# Editing a minibinder against a DUF6950 protein

The target is a DUF6950 domain-containing protein from Pseudomonadota.

Target sequence: MNEIELRRAAVIATQRRFEDKPFDWSKAATCIHLVRFHAAQMGHKVPTVPRFRTALSAKKALLQTGFETLPDLLDSKFERIPPAFARVGDVMALPGDDGWHALVIKGDKVKFLGWHEDAPGCTIMEVDVGSATGAWRL

Starting minibinder: SEEEKLEYLKRLARAVLEKGEVVAGVEVPEDVRELMKKAIAADDLEALDDALHQLYQEVAWKTDEDIDDENFKKFLKYLEENYL

Predicted structure:
Amino acid sequence: MNEIELRRAAVIATQRRFEDKPFDWSKAATCIHLVRFHAAQMGHKVPTVPRFRTALSAKKALLQTGFETLPDLLDSKFERIPPAFARVGDVMALPGDDGWHALVIKGDKVKFLGWHEDAPGCTIMEVDVGSATGAWRL
Amino acid sequence: SEEEKLEYLKRLARAVLEKGEVVAGVEVPEDVRELMKKAIAADDLEALDDALHQLYQEVAWKTDEDIDDENFKKFLKYLEENYL
């Protein structure tokens, strides 16, 4: 199986795990969990996600890792790339409502997997790549 | 009581460290094992709860189970019944 096929398979597995689940800090259904699960599907060795129930406790957990933001954490583990160069299986950051960066996973063409404020749960969506605040090669 | 809960979680975590290289079909991650050791040594209830919850997340992801407080309680009961 070539690299692109492996990347697609990881995205499909991640979609299956999270599809239609509402964003919920207390149920391990956040951008952090999405990206950590996906990184593991891509074969990366990544630490488990600490238990948190709120945006505040998630921020506390992030600070305890030694990083102030999710992009800083991602920079420590993966190569940052221009958002326009993202390919299937890469991670992209969009502006978040509560100061968190909204992390989404690149699918085929212009489709991304993640949470959008207009949808009831994790879904495939189109995003404006021009609004992206970062991207990382997984 | 908080002290009773601490002792209960310590017993579960010790049992995992002693008997559970594989728990519910999941190889217990080394970072989780280290968190358990640290939390036991510190008598830290919050850290024990967190370490056990991280193991639970790995098990739930493997079995395609929803992650919530009720299922976490069922997981702790499973550990009690199978390792204590």
């Amino acid at each position: 199986m070539n690299e692109i096929e492996l990347r697609r398979a990881a995205v499909i597995a991640t979609q299956r795990r999270f599809e239609d689940k509402p964003f919920d800090w207390s149920k391990a259904a956040t951008c952090i969990h999405l990206v950590r699960f996906h990184a593991a599907q891509m074969g990366h060795k990544v630490p488990t996600v600490p238990r948190f129930r709120t945006a505040l406790s998630a921020k506390k957990a992030l600070l305890q890792t030694g990083f102030e933001t999710l992009p800083d954490l991602l920079d420590s583990k993966f190569e940052r790339i221009p958002p326009a160069f993202a390919r299937v299986g890469d991670v992209m950051a969009l502006p978040g409502d509560d100061g968190w960066h909204a992390l989404v996973i690149k699918g085929d063409k212009v489709k991304f997997l993640g949470w959008h404020e207009d949808a009831p749960g994790c879904t495939i969506m189109e995003v404006d790549v021009g609004s992206a605040t970062g991207a990382w090669r997984l | 009581s908080e002290e009773e809960k601490l002792e209960y979680l310590k017993r579960l975590a010790r049992a995992v460290l002693e008997k559970g290289e594989v728990v519910a079909g999941v190889e217990v991650p080394e970072d989780v094992r280290e968190l358990m050791k640290k939390a036991i040594a510190a008598d830290d209830l919050e850290a024990l709860d967190d370490a056990l919850h991280q193991l639970y997340q790995e098990v739930a992801w493997k079995t395609d189970e929803d992650i919530d407080d009720e299922n976490f309680k069922k997981f702790l009961k499973y550990l009690e019944e199978n390792y204590l």

Every structure here is predicted, and every verdict on binding is computed from those models rather than measured.

## Around the target's T48 and R51

Our first step is D31→I, in the binder's second helix, where the aspartate hydrogen-bonds to the backbone of target T48. The variant ranks higher and becomes the incumbent, the design we edit next. Isoleucine only grazes T48, so the local contacts don't explain the gain. Farther off, binder D49 gains a salt bridge to target R53, and binder D50 gains one to target R51. These may offset the contacts lost elsewhere.

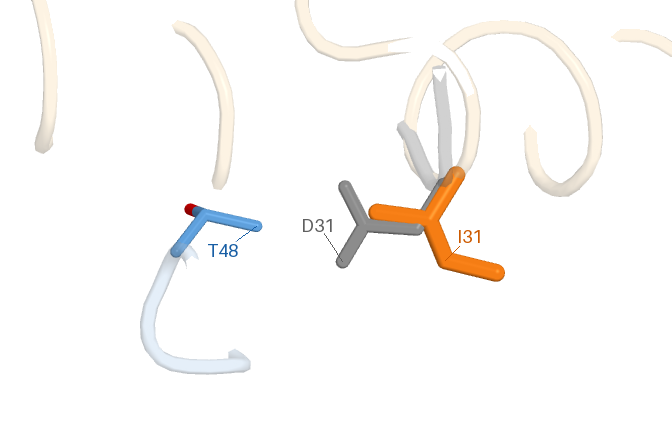
D31→I beside target T48, with the old side chain in gray, the new one in orange and target residues in blue. Only one of the repeated predictions is pictured each time, with dashes for its possible hydrogen bonds; the text counts only contacts that most of the models share.

Step two moves to the third helix with H53→D and Q54→F. The histidine rests on target R51, and the glutamine lies along target T48, V49 and P50. Predicted affinity is far lower, and the binder has no reliable placement. Aspartate may offer too little surface, or a rigid phenyl ring may fit the loop poorly, but we can't separate the two.

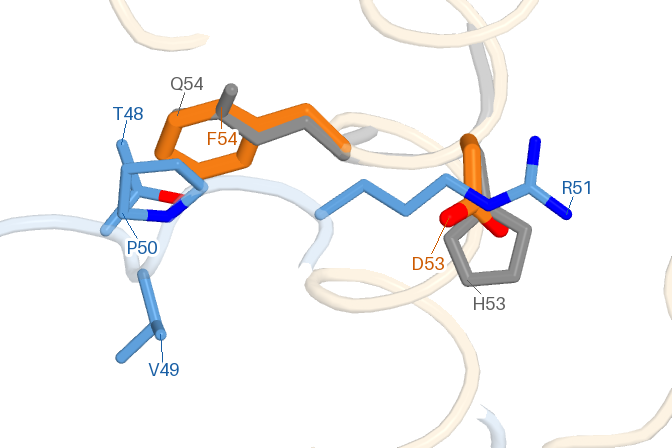
H53→D and Q54→F laid onto the incumbent's pose, with target T48, V49, P50 and R51.

Next come Q57→Y and E65→D. Binder Q57 hydrogen-bonds to the backbone of target V49, while E65, in the loop after the third helix, bonds through its own backbone to target R17. Computed binding goes down sharply, and the docking becomes uncertain. Aspartate has the same backbone groups as glutamate, so suspicion leans toward the bulky tyrosine, though neither edit is tried alone.

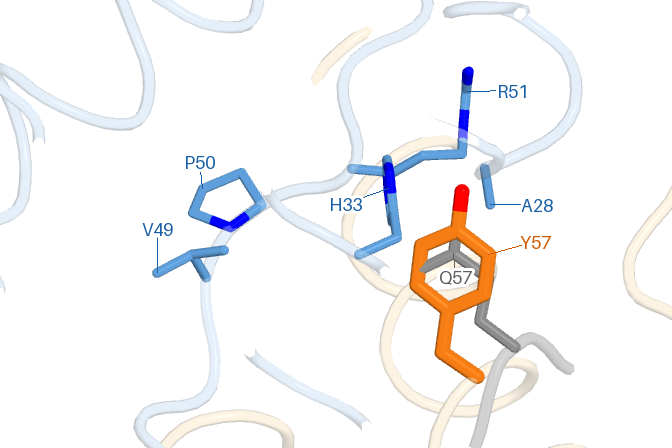
Q57→Y among target A28, H33, V49, P50 and R51.

Step four is D49→L, replacing a third-helix aspartate that forms salt bridges with target R51 and R53. Predicted affinity is about the same, and we keep the incumbent. Leucine just brushes R51, and neighbouring D50 also loses its bridges, while binder D64 regains one to target R17. Exposed charge pairs compete with water, which may be why these can be traded so cheaply.

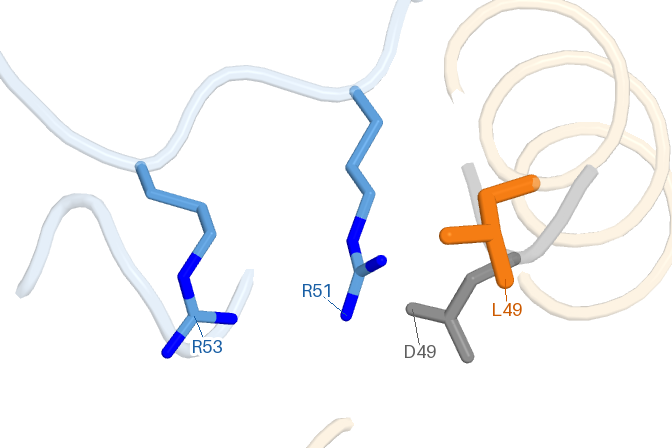
D49→L beside target R51 and R53.

In step five we have H53→W and Q54→R. Again, the outgoing histidine lies against target R51 and the glutamine against target T48, V49 and P50. The modelled interaction gets much stronger, and both edits go forward. Tryptophan stays on R51, where its broad ring plausibly suits the flat, charged end of an arginine. Binder R54 covers the same stretch as the glutamine and adds a hydrogen bond to T48, and binder F72 now meets R51 too. The credit belongs to the pair.

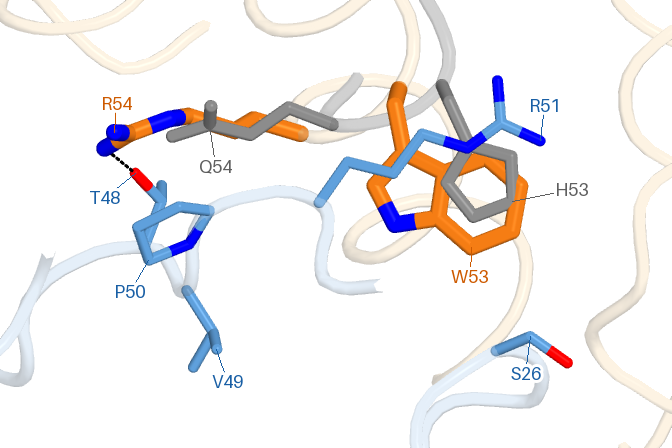
H53→W and Q54→R with target S26, T48, V49, P50 and R51.

Step six is D50→S. This third-helix aspartate now sits against target P50 and hydrogen-bonds to the backbone of target R51. The edit is predicted to weaken binding. Serine keeps the hydrogen bond but no longer reaches the proline. Presumably the lost contact matters, or the lost negative charge beside the target's arginines.

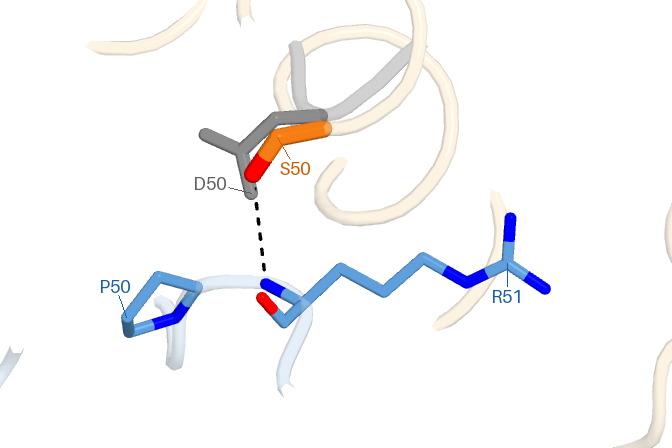
D50→S next to target P50 and R51.

## Between the target's R17 and R53

Step seven combines E58→V and D64→E. From the third helix, E58 forms a salt bridge with target R36 and leans on target T48, while D64, in the following loop, only skims target R17. The variant ranks far lower, with no dependable model of the complex. Valine cannot form that bridge and is less comfortable in a helix, so it is the likelier cause, although the loop edit may contribute.

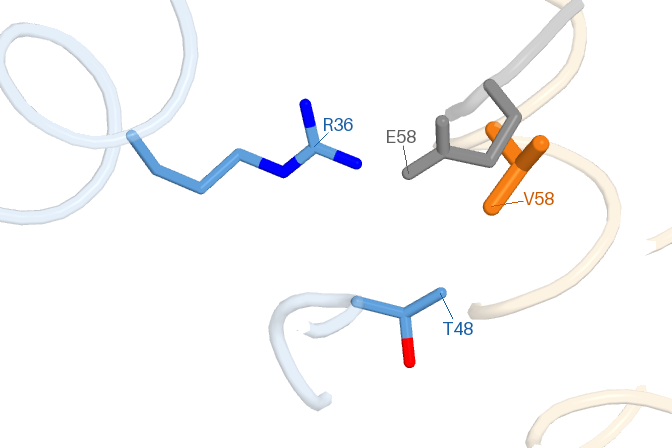
E58→V laid onto the incumbent's pose, with target R36 and T48.

Step eight pairs D50→S with D69→E. Binder D50 contacts target P50 and the backbone of R51, and D69, in the fourth helix, has a salt bridge to R51. Computed binding goes down steeply. Serine again keeps only its hydrogen bond, while glutamate bridges both target R51 and R53. Since serine alone costs less, the longer acid seems to add a penalty that its contacts don't explain. An extra salt bridge is no guarantee of a higher rank.

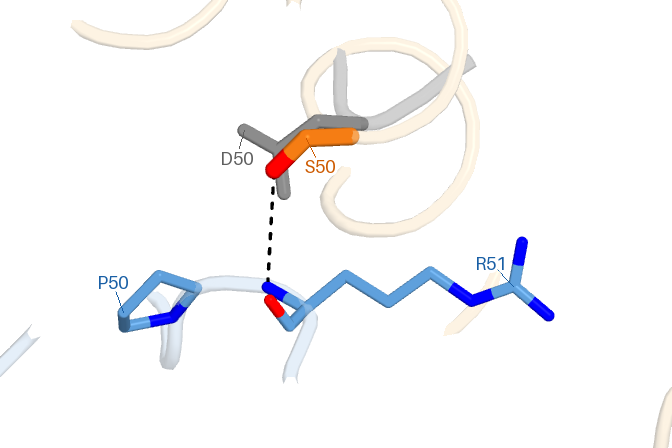
D50→S, one edit of this pair, with target P50 and R51.

Now take D50→E with Q57→M. Both outgoing residues hydrogen-bond to the target's backbone, D50 at R51 and Q57 at V49, and D50 also touches target P50. Predicted affinity is much lower. Glutamate preserves the aspartate's contacts and adds packing against R51. Methionine meets target A28 but loses the bond to V49, and binder W61 slips off target R17. Leaving that backbone group without its partner is a plausible cost, though the glutamate could share the blame.

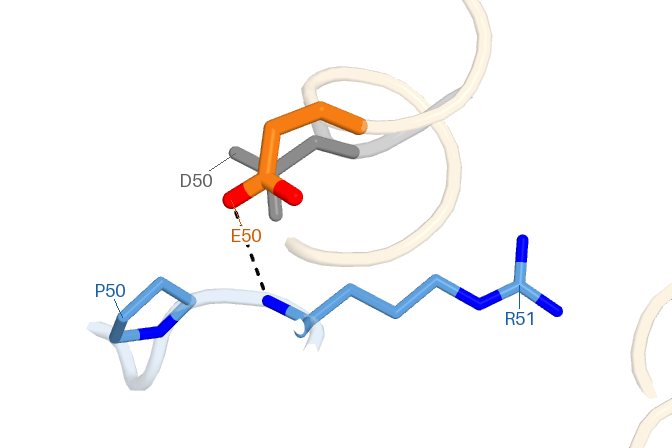
D50→E against target P50 and R51.

Step ten brings W61→D and I67→D. The tryptophan, on the third helix, spreads across target R17, H33, R36 and F37. The isoleucine, in the loop, rests on target K27 and A28. The modelled interaction gets far weaker, and the binder's position is unresolved. Positive charges nearby might seem to invite acids, but small aspartates probably cannot replace so much nonpolar surface.

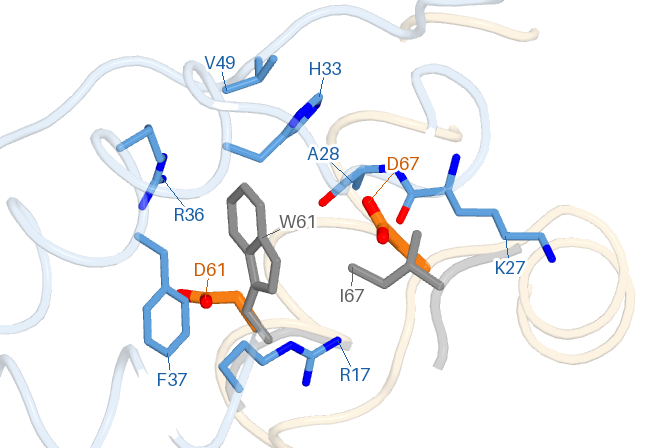
W61→D and I67→D laid onto the incumbent's pose, with target R17, K27, A28, H33, R36, F37 and V49.

Step eleven is E58→P with D69→K. Binder E58 pairs with target R36 and touches T48, and binder D69 pairs with target R51. Together the edits are predicted to weaken binding greatly, and no trustworthy pose emerges. Either could be responsible: proline removes a charge and disrupts helical hydrogen bonding, while lysine puts a positive charge where an arginine had an acidic partner.

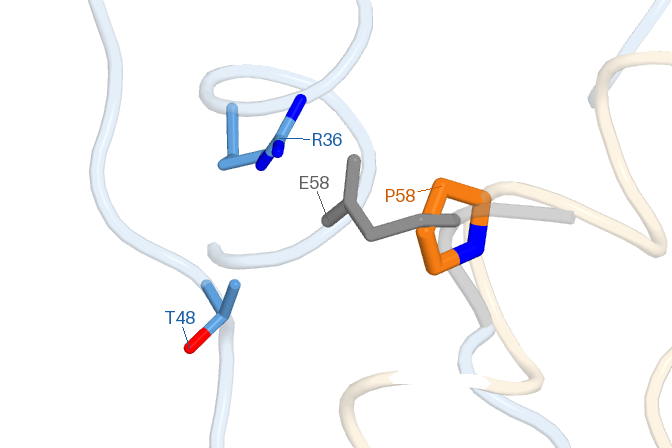
E58→P laid onto the incumbent's pose, with target R36 and T48.

## Along the target's T48–R51 loop and the F37 patch

In step twelve the edits are R54→M and F72→Y. The arginine hydrogen-bonds to target T48 and runs along T48, V49 and P50, while the phenylalanine, in the fourth helix, lies against target R51. This design ranks far lower. Methionine keeps T48 and P50 but loses V49 and the hydrogen bond, and tyrosine makes no lasting contact with the target. New salt bridges from binder E46 and D50 apparently cannot make up for a looser fit on this loop.

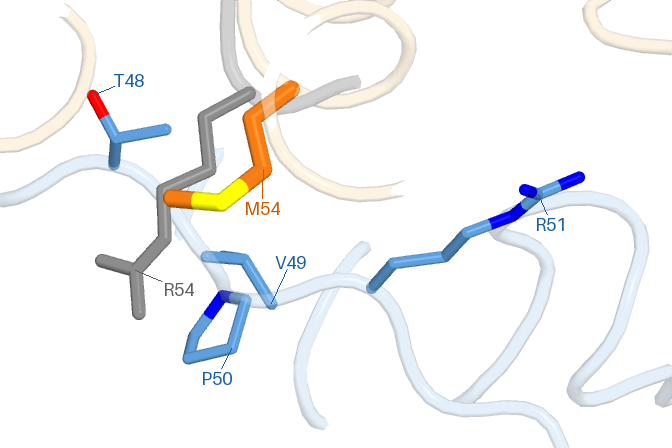
R54→M along target T48, V49, P50 and R51.

Step thirteen joins W53→Y and A60→D, both in the third helix. The tryptophan covers target R51, and the alanine's backbone hydrogen-bonds to target R17. Computed binding goes down a long way, leaving the arrangement of the two proteins in doubt. A smaller ring may cover R51 less well, or there may be no room for a charged group in place of the alanine's methyl.

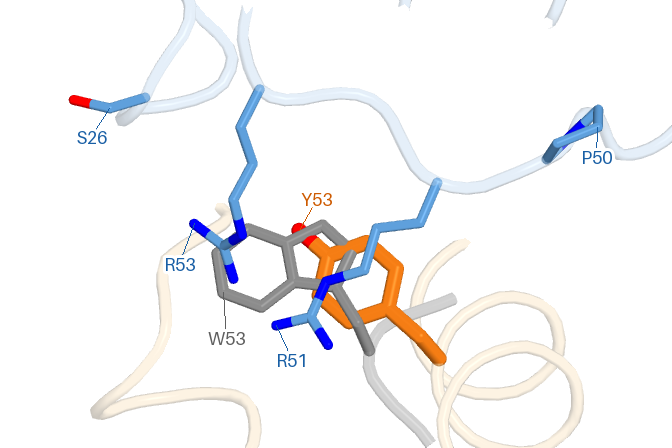
W53→Y with target S26, P50, R51 and R53.

Step fourteen is I31→D with Y56→F. Binder I31 hardly reaches target T48, and Y56, in the third helix, has no consistent contact with the target. Predicted affinity is higher, so this becomes the incumbent. The restored aspartate sits against T48 and hydrogen-bonds to both its side chain and its backbone. Binder V32 returns to T48, and R54 adds a bond to that backbone.

Yet removing this same aspartate raises the rank in step one. Its value may depend on the W53 and R54 now present. Alternatively, F56, still out of contact with the target, may help by settling the binder's own fold.

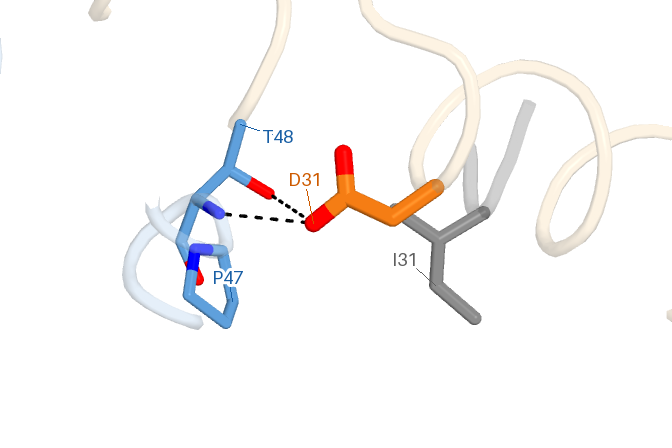
I31→D beside target P47 and T48.

For step fifteen we have P29→K and D50→E. The proline, in the loop before the second helix, touches target T48, and the aspartate meets target P50 and the backbone of R51. The modelled interaction gets much weaker. Lysine still touches T48, and glutamate keeps the old contacts while adding packing on R51, but binder R54 loses its bond to the T48 backbone. The contacts explain little of so large a drop. Lost loop rigidity is one possibility, and the longer acid, shared with step nine, is another.

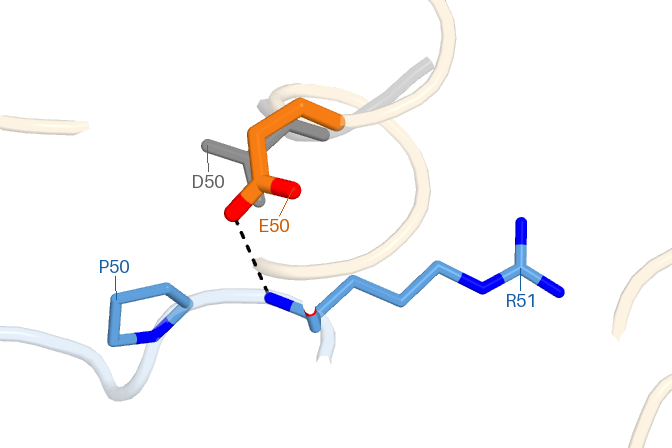
D50→E, one edit of this pair, beside target P50 and R51.

Step sixteen applies W53→Y and W61→Y. Binder W53 lies on target R51, and W61 now spans target R17, F18, H33, R36 and F37. The variant ranks lower. Y53 stays on R51, but Y61 keeps only R17 and F37, suggesting that a single ring is too small for this patch. The drop is milder than in step thirteen, which also has Y53, hinting that A60→D carries much of the cost there.

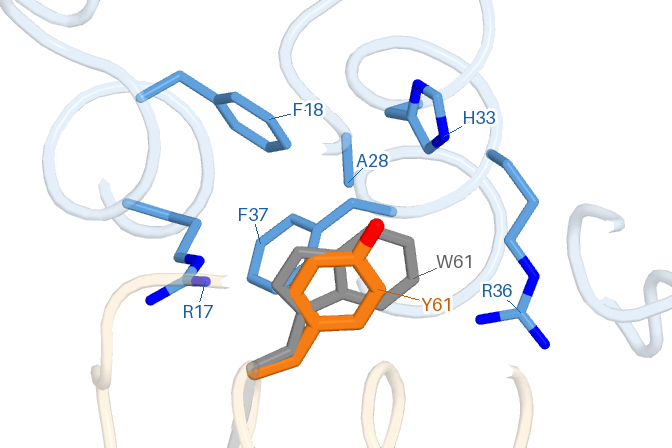
W61→Y among target R17, F18, A28, H33, R36 and F37.

## What the target wants

The best design overall comes from step fourteen. It ranks far higher than the start and has a confidently predicted interface. With position 31 back to aspartate, its net edits are H53→W, Q54→R and Y56→F.

Final minibinder: SEEEKLEYLKRLARAVLEKGEVVAGVEVPEDVRELMKKAIAADDLEALDDALWRLFQEVAWKTDEDIDDENFKKFLKYLEENYL

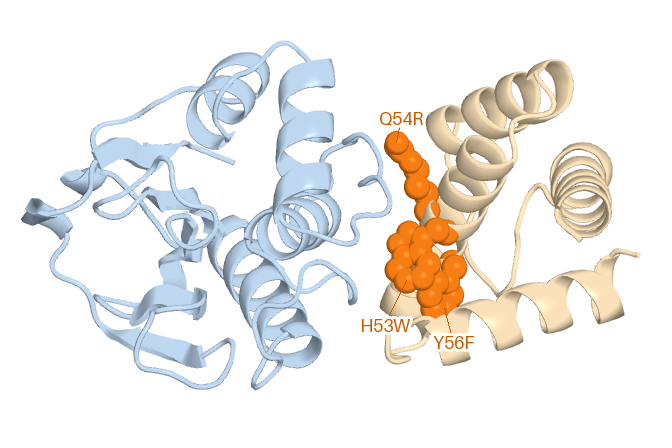
The final complex, with the target in pale blue, the binder in pale orange and the side chains that differ from the start as orange spheres.

The predictions favor a third helix carrying large aromatic side chains: W53 against target R51, and W61 across the target's R17, F18, H33, R36 and F37. Along the target's T48–R51 loop, they favor residues that both fit closely and hydrogen-bond, namely binder D50, R54 and Q57, with D31 in this setting. Around that core, the best design keeps acids at E58 and D69 facing target R36 and R51, nonpolar contacts from P29, I67 and F72, and a small residue at position 60. Binder D49 appears replaceable, at least by leucine.

The models argue against shrinking the tryptophans, giving up hydrogen bonds to the loop for nonpolar contact, removing the acids at 50, 58 or 69, or lengthening those at 50 and 69. Most of these cautions rest on paired edits, so they are less certain for any single position. Overall, the predictions favor close fit and well-placed hydrogen bonds over simply adding salt bridges.